Target, an Hpt domain-containing protein from Treponema sp. (possibly one domain of it): MTIRECYEKSGEDFNEVYERLLSEDRIIRFAIKFFETPEFSELEKALEEKNADAAFRAAHTFKGNALSMGFLVLAQKVSDIVELLRPRPSAEPGLDEALALFKDFKTEYERIKDIFQELQ

Starting antibody Fv: VH: QVQLEQSGAEVKKPGSSVKVSCKASGPTSDDYIISWVRQAPGQGLEWMGRIDPETDITNYAQKFQGRVTFTADKSTATSYMELRSLKSEDTAVYYCARTTIDPTKTGIYVWGLGTTVTVSS VL: DIVMTQSPLSLPVIPGEPASISCRSSQSLLSSNEYDYLDWYLQKPGQSPQLLIYLASNRDSGVPDRFSGSGSGTDFTLTISRVEAEDVGVYYCLQNDPSRSSTFGGGTKLEIK

Co-folded model of the target and the binder:
Amino acid sequence: MTIRECYEKSGEDFNEVYERLLSEDRIIRFAIKFFETPEFSELEKALEEKNADAAFRAAHTFKGNALSMGFLVLAQKVSDIVELLRPRPSAEPGLDEALALFKDFKTEYERIKDIFQELQ
Amino acid sequence: QVQLEQSGAEVKKPGSSVKVSCKASGPTSDDYIISWVRQAPGQGLEWMGRIDPETDITNYAQKFQGRVTFTADKSTATSYMELRSLKSEDTAVYYCARTTIDPTKTGIYVWGLGTTVTVSS
Amino acid sequence: DIVMTQSPLSLPVIPGEPASISCRSSQSLLSSNEYDYLDWYLQKPGQSPQLLIYLASNRDSGVPDRFSGSGSGTDFTLTISRVEAEDVGVYYCLQNDPSRSSTFGGGTKLEIK
């Protein structure tokens, strides 16, 4: 599959990403790198260990990377997790709720990852 | 750490052209954009434009459209700014500067030391 | 081109006191990817500019935490929680959306009273 076809199959807007990154070859390199970065596994581990600070940092970094690549559905799902984990003086982090949302987020992540594994 | 080495100071007459070079040294494996910024004596910073060395795509500030040309030679890690039809108002320090192409890290994080261009009769 | 308006033009401060610098854009800087492409730079006397803040609120590496950026859309603020003598210089905001031409604000000179 081409990089454009991968974006279309994902339901994301390739043209929006191209306008910002300017090169298909660059988008390909960044897409490959996106699925190699450790933030997904770090978030999963931090949630399992109930480490709210580590989970927040991993989720926040992942959200930025997803927005950079134009994975807007994925970015929204992790954004909901970011807001549950954001440090607040008046509230405990919502670790149980974040872990519940993580299941749906993981499903979307793996769906997109599988599509981009077909990248030529 | 990447460093930007600019060509030396220039004294030019009105109506002539100037070409300033900007060579990157140090680790250069990342994708990046070269911006050109000038500062007239006692004035603020003025954005002139940018070039993507991978694609040669340029964006020029409207004020400089038709007078400026940016080029890049990826093989030598060198970028060039040519400003034509010089006027006394073009007397300034000209900076090259670098940012990553990554839209999550868009700040201009590396600056050259600047090249002084003086335009006088 | 987007117009960037900074205020104040000159900001005399007492060391140890807070300071705020405003930057306003003629159009929203919030992009479709939910980033505000607004940077802050400091130019100390005789030096090249240096990055302080990118994407409205992110400090660059090595920038002290007394510097913070806030705002979204058209109105942005740089705040220095406790001004130090080394903070003197001219502060510039930059609209730096990679999909369009960029624009500097006119600058704010911070000086010690």

The site is mostly helical and takes in two stretches of the target: E16 to F30, with L22 and S23 in a loop, and G64 to Q76. Residues are numbered sequentially along each chain, not by an antibody scheme. Every structure and binding outcome here is computed, and none is measured.

In the starting design, heavy-chain D31 (CDR-H1), D52 and E54 (both CDR-H2) form salt bridges with target R26, and D31 and E54 also pair with target R29. In CDR-H3, heavy-chain I101 to T104 lie across target L21, R26, F30, G64 and S68. In CDR-L1, light-chain S32 hydrogen-bonds to target E16, while light-chain Y35 rests on target L67 and hydrogen-bonds to the backbone of target G64.

## Candidate 1

Heavy-chain I57->K is predicted to bind more tightly than the starting design. The isoleucine, in CDR-H2, only grazes target L22. Lysine hydrogen-bonds to target Y18 and the backbone of L22, while heavy-chain T104 loses its contact with target G64. The longer side chain with its amino tip probably helps by reaching polar groups that a hydrocarbon cannot use. This candidate becomes the incumbent.

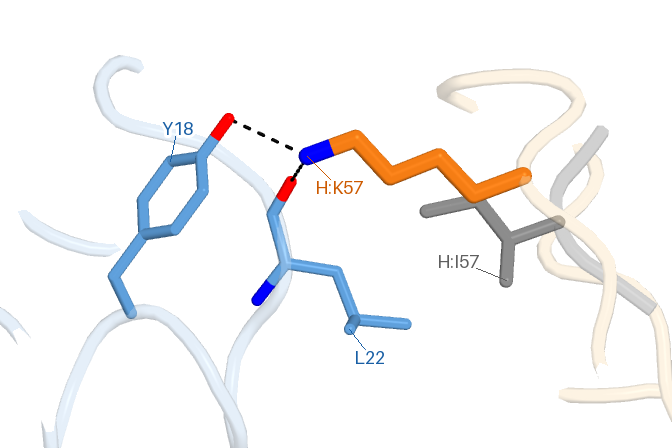
Heavy-chain I57->K beside target Y18 and L22, with the old side chain gray, the new one orange and target residues blue. The close-ups each come from a single predicted structure, whose polar contacts are dashed; a bond that most other predictions lack is treated as absent in the text.

## Candidate 2

Light-chain S32->V leaves predicted binding about the same. In the incumbent, this serine only brushes target E16 and L72. Valine settles against E16, but a small nonpolar contact with a charged residue seems to add little. Serine stays.

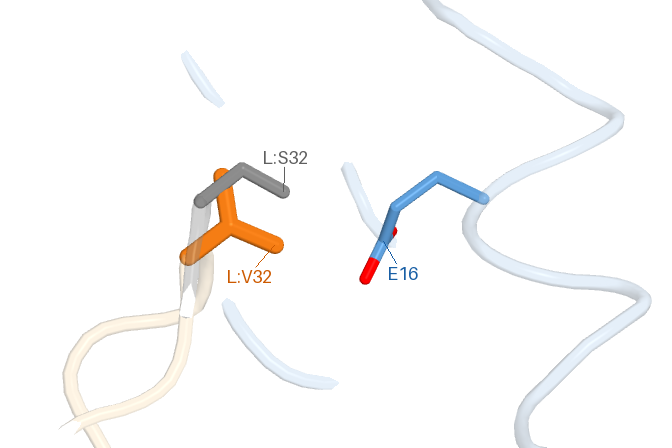
Light-chain S32->V next to target E16.

## Candidate 3

With light-chain S31->T, the design is expected to bind about as well as the incumbent. The CDR-L1 serine has a glancing contact with target E16, and threonine has no lasting contact at all. That touch apparently matters little, and the mutation is not kept.

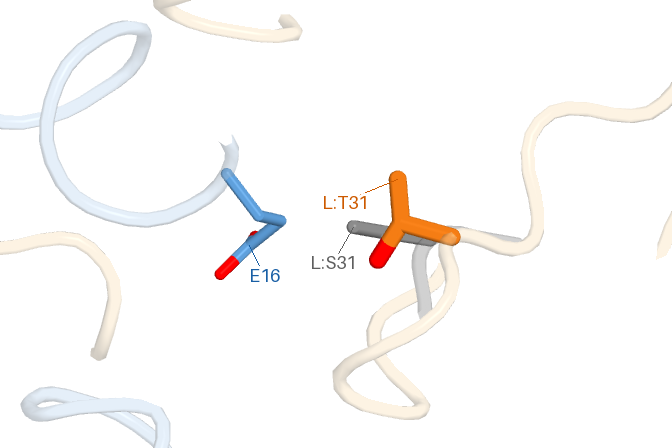
Light-chain S31->T, shown with target E16.

## Candidate 4

Heavy-chain E54->W is expected to be a far weaker binder. The glutamate hydrogen-bonds to target S23, lies against R26 and forms salt bridges with R26 and R29. The tryptophan variant cannot be placed reliably on the target, so its contacts are unknown. Losing the negative charge beside the arginines is a likely cause, and the bulky ring may add to it. The incumbent stands.

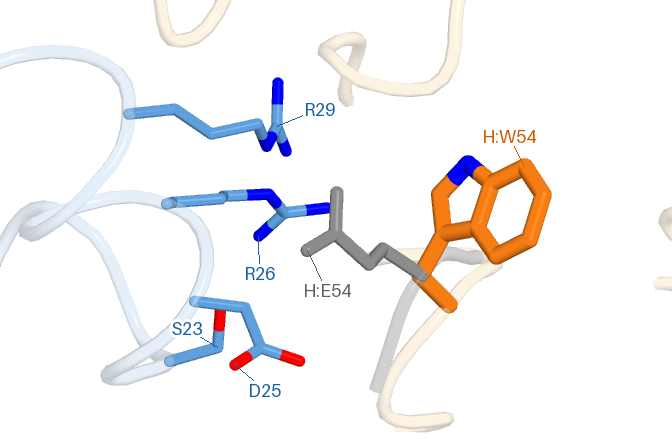
Heavy-chain E54->W with target S23, D25, R26 and R29.

## Candidate 5

For heavy-chain D31->Q + heavy-chain E54->G, the prediction is much weaker binding. In the incumbent, both acids pair with target R26 and R29, and D31 also leans on target F30. Neither replacement is charged, and no dependable bound arrangement emerges. The result fits a need for acids here, although it does not show what changing D31 alone would cost. Both mutations are dropped.

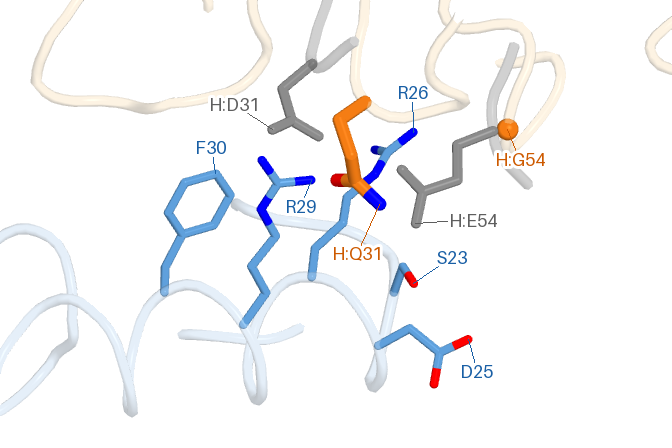
Heavy-chain D31->Q + heavy-chain E54->G with target S23, D25, R26, R29 and F30.

## Candidate 6

Heavy-chain K57->T is predicted to bind more weakly. Lysine's hydrogen bonds to target Y18 and the L22 backbone disappear, and threonine finds no steady partner. Heavy-chain D52 also loses its packing against target L22, though the backbone of heavy-chain P103 gains a hydrogen bond to target S68. Like isoleucine, threonine is short and branched, which suggests that polarity is of little use here without reach. Lysine is retained.

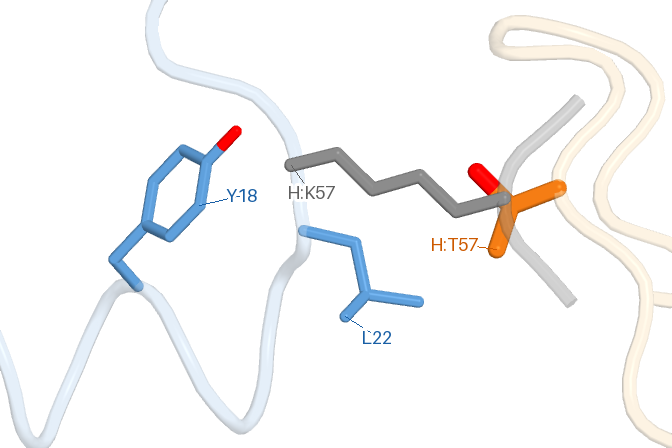
Heavy-chain K57->T near target Y18 and L22.

## Candidate 7

Heavy-chain D52->V gives a design expected to be a much weaker binder. The aspartate sits against target L22 and forms a salt bridge with R26. With valine, the modelled complex is too uncertain to read. Since valine is similar in size, the missing carboxylate is the more plausible explanation. The incumbent is unchanged.

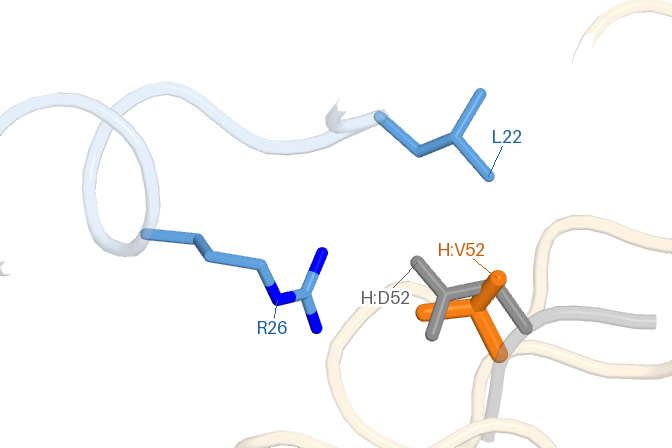
Heavy-chain D52->V with target L22 and R26.

## Candidate 8

Light-chain Y35->Q is expected to be a stronger binder. Glutamine preserves the contact that tyrosine makes with target L67 and adds a hydrogen bond to target S68. CDR-H3 contacts change too: heavy-chain D102 gains packing against target F30 and a salt bridge with target K33, the heavy-chain P103 backbone hydrogen-bonds to S68, and heavy-chain I101 leaves F30. A flexible amide may suit this partly polar helix surface better than a ring, though the benefit could also be indirect. This is the new incumbent.

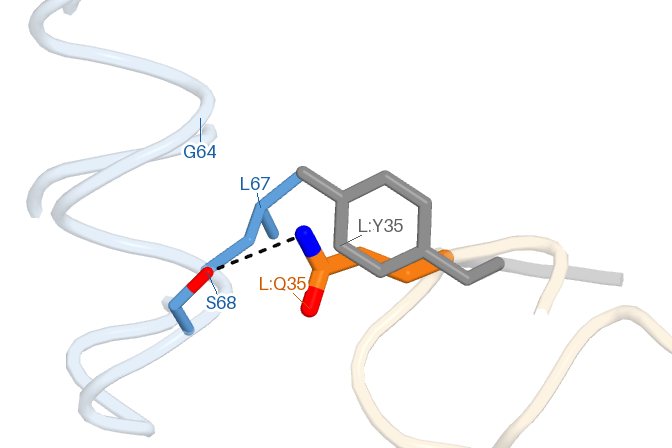
Light-chain Y35->Q beside target G64, L67 and S68.

## Candidate 9

Heavy-chain P103->S + light-chain E34->Q is predicted to bind more tightly. The proline nestles among target L21, F30, S68 and M69, with a backbone hydrogen bond to S68, whereas serine only skims S68. In CDR-L1, the glutamate rests on target L67, whereas glutamine just reaches L67 and Q76. The salt bridge from heavy-chain D102 to target K33 is lost, as is the hydrogen bond from light-chain Q35 to target S68.

These sparser contacts do not explain the gain, and neither mutation can be credited alone. Both are carried into the incumbent.

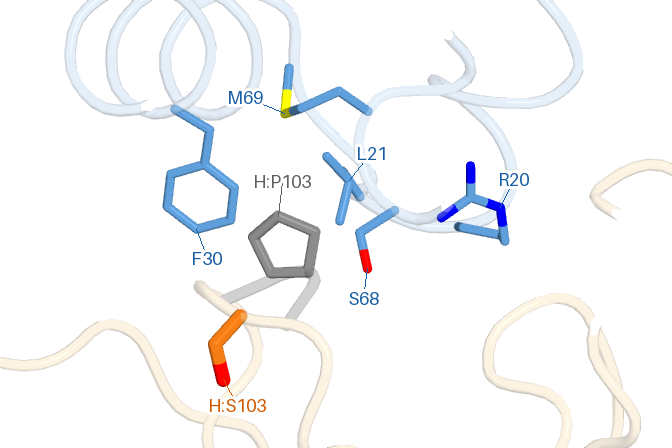
Heavy-chain P103->S with target R20, L21, F30, S68 and M69.

## Candidate 10

Heavy-chain T28->I makes no clear difference to predicted binding. Neither residue at this CDR-H1 position holds a contact with the target. A hydrogen bond appears between heavy-chain S103 and target N65 without evident benefit, and threonine stays.

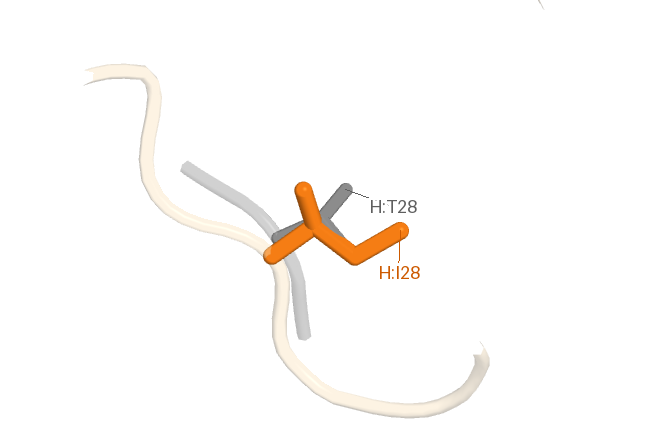
Heavy-chain T28->I, with no target residue near enough to draw.

## Candidate 11

With heavy-chain D102->I + light-chain N33->D, the design is predicted to bind far more weakly. Isoleucine turns a marginal contact with target F30 into fuller packing. In CDR-L1, aspartate keeps asparagine's contact with target R20, adds a salt bridge to it and makes a backbone hydrogen bond to target E16. Light-chain S32 also engages E16, and light-chain Q35 regains its bond to target S68. The added contacts do not account for the loss, and this candidate cannot separate the mutations. Neither is kept.

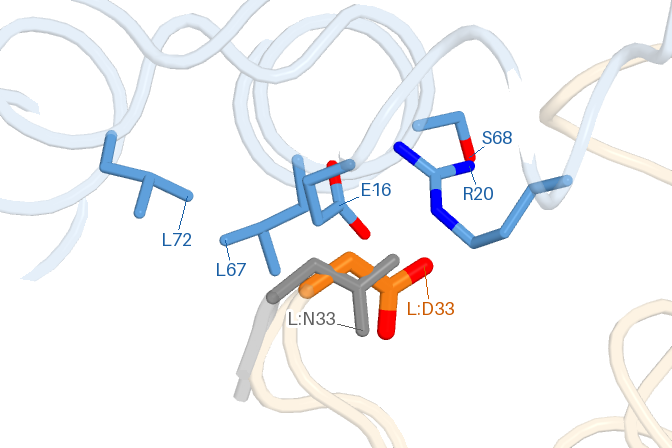
Light-chain N33->D with target E16, R20, L67, S68 and L72.

## Candidate 12

Light-chain N33->D on its own is expected to be a far weaker binder than the incumbent. Where asparagine simply lies against target R20, aspartate again adds the salt bridge and the backbone hydrogen bond, and light-chain S32 again engages target E16. However, the new carboxylate sits close to that of E16, and repulsion may outweigh the gains. This mutation could account for the loss in candidate 11, leaving the effect of heavy-chain D102->I unresolved. Asparagine stays.

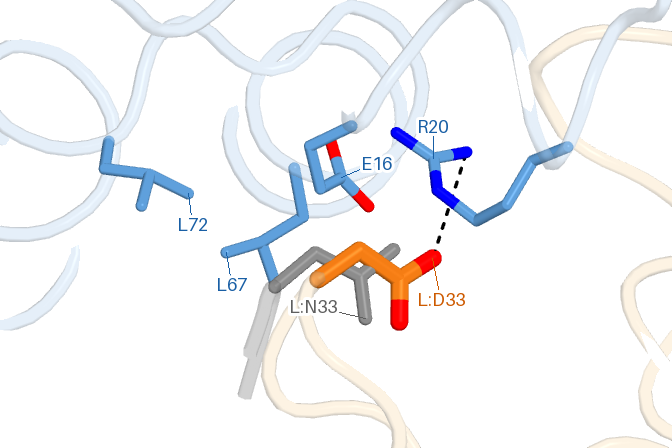
Light-chain N33->D with target E16, R20, L67 and L72.

## Candidate 13

Light-chain N33->F is predicted to bind much more weakly. Asparagine packs only against target R20, while the ring spreads over target E16, V17, R20, G70 and L72. Meanwhile, heavy-chain D52 and K57 lose their hold on target L22, and heavy-chain E54 comes near the like-charged target D25, although light-chain S32 gains a hydrogen bond to E16. The added bulk may shift the antibody at the expense of CDR-H2. The incumbent stands.

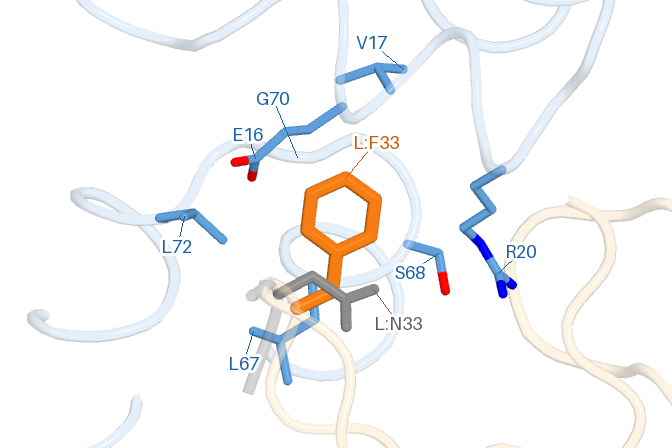
Light-chain N33->F among target E16, V17, R20, L67, S68, G70 and L72.

## Candidate 14

Light-chain N33->K yields a design expected to be a far weaker binder. Lysine extends asparagine's contact with target R20 to E16, L67 and L72, but brings its positive charge close to R20. Taken with aspartate and phenylalanine, this suggests a site that tolerates neither charge nor bulk, since either sign meets a like-charged neighbour. The mutation is dropped.

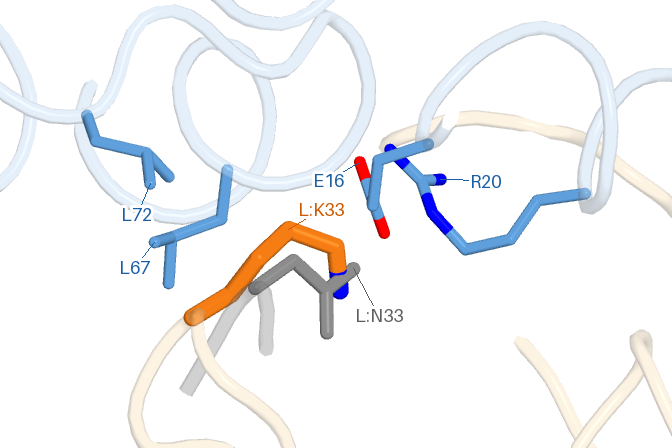
Light-chain N33->K with target E16, R20, L67 and L72.

## Final design

The best design overall is candidate 9: VH: QVQLEQSGAEVKKPGSSVKVSCKASGPTSDDYIISWVRQAPGQGLEWMGRIDPETDKTNYAQKFQGRVTFTADKSTATSYMELRSLKSEDTAVYYCARTTIDSTKTGIYVWGLGTTVTVSS VL: DIVMTQSPLSLPVIPGEPASISCRSSQSLLSSNQQDYLDWYLQKPGQSPQLLIYLASNRDSGVPDRFSGSGSGTDFTLTISRVEAEDVGVYYCLQNDPSRSSTFGGGTKLEIK

It carries heavy-chain I57->K + heavy-chain P103->S + light-chain E34->Q + light-chain Y35->Q. It is predicted to bind far more tightly than the starting design, with moderate confidence in the modelled interface.

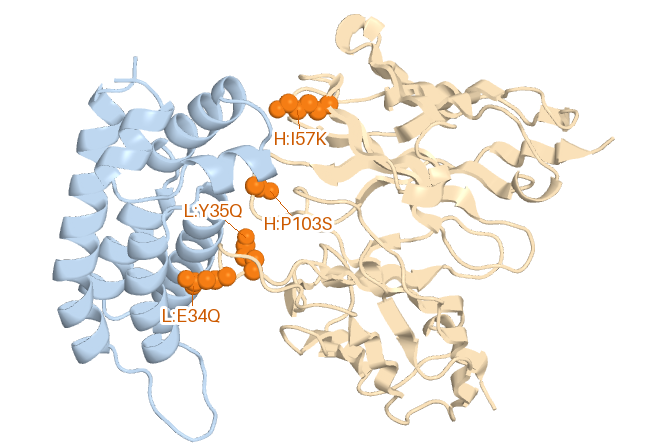
The final complex, with the target pale blue, the binder pale orange and side chains that differ from the start as orange spheres.

## What this target wants

The predictions favor an acidic cluster, heavy-chain D31, D52 and E54, facing target R26 and R29. Single mutations support D52 and E54, while the case for D31 rests on its contacts and a paired change. Nearby, they favor a long hydrogen-bond donor, lysine, at heavy-chain 57 to reach target Y18 and the L22 backbone. Heavy-chain I101 supplies nonpolar packing against target L21 and R26, heavy-chain T104 meets target N65, and light-chain P98 and S99 meet target R20 and E19, though none of these positions is tested.

In CDR-L1, the predictions favor neutral amides: a compact asparagine at light-chain 33 against target R20, and glutamine at light-chain 35 against target L67. Light-chain Q34 and heavy-chain S103 are supported only as a pair.

They argue against removing the CDR-H2 acids, placing a short branched residue at heavy-chain 57, or putting a charge or a large ring at light-chain 33, even where doing so adds contacts.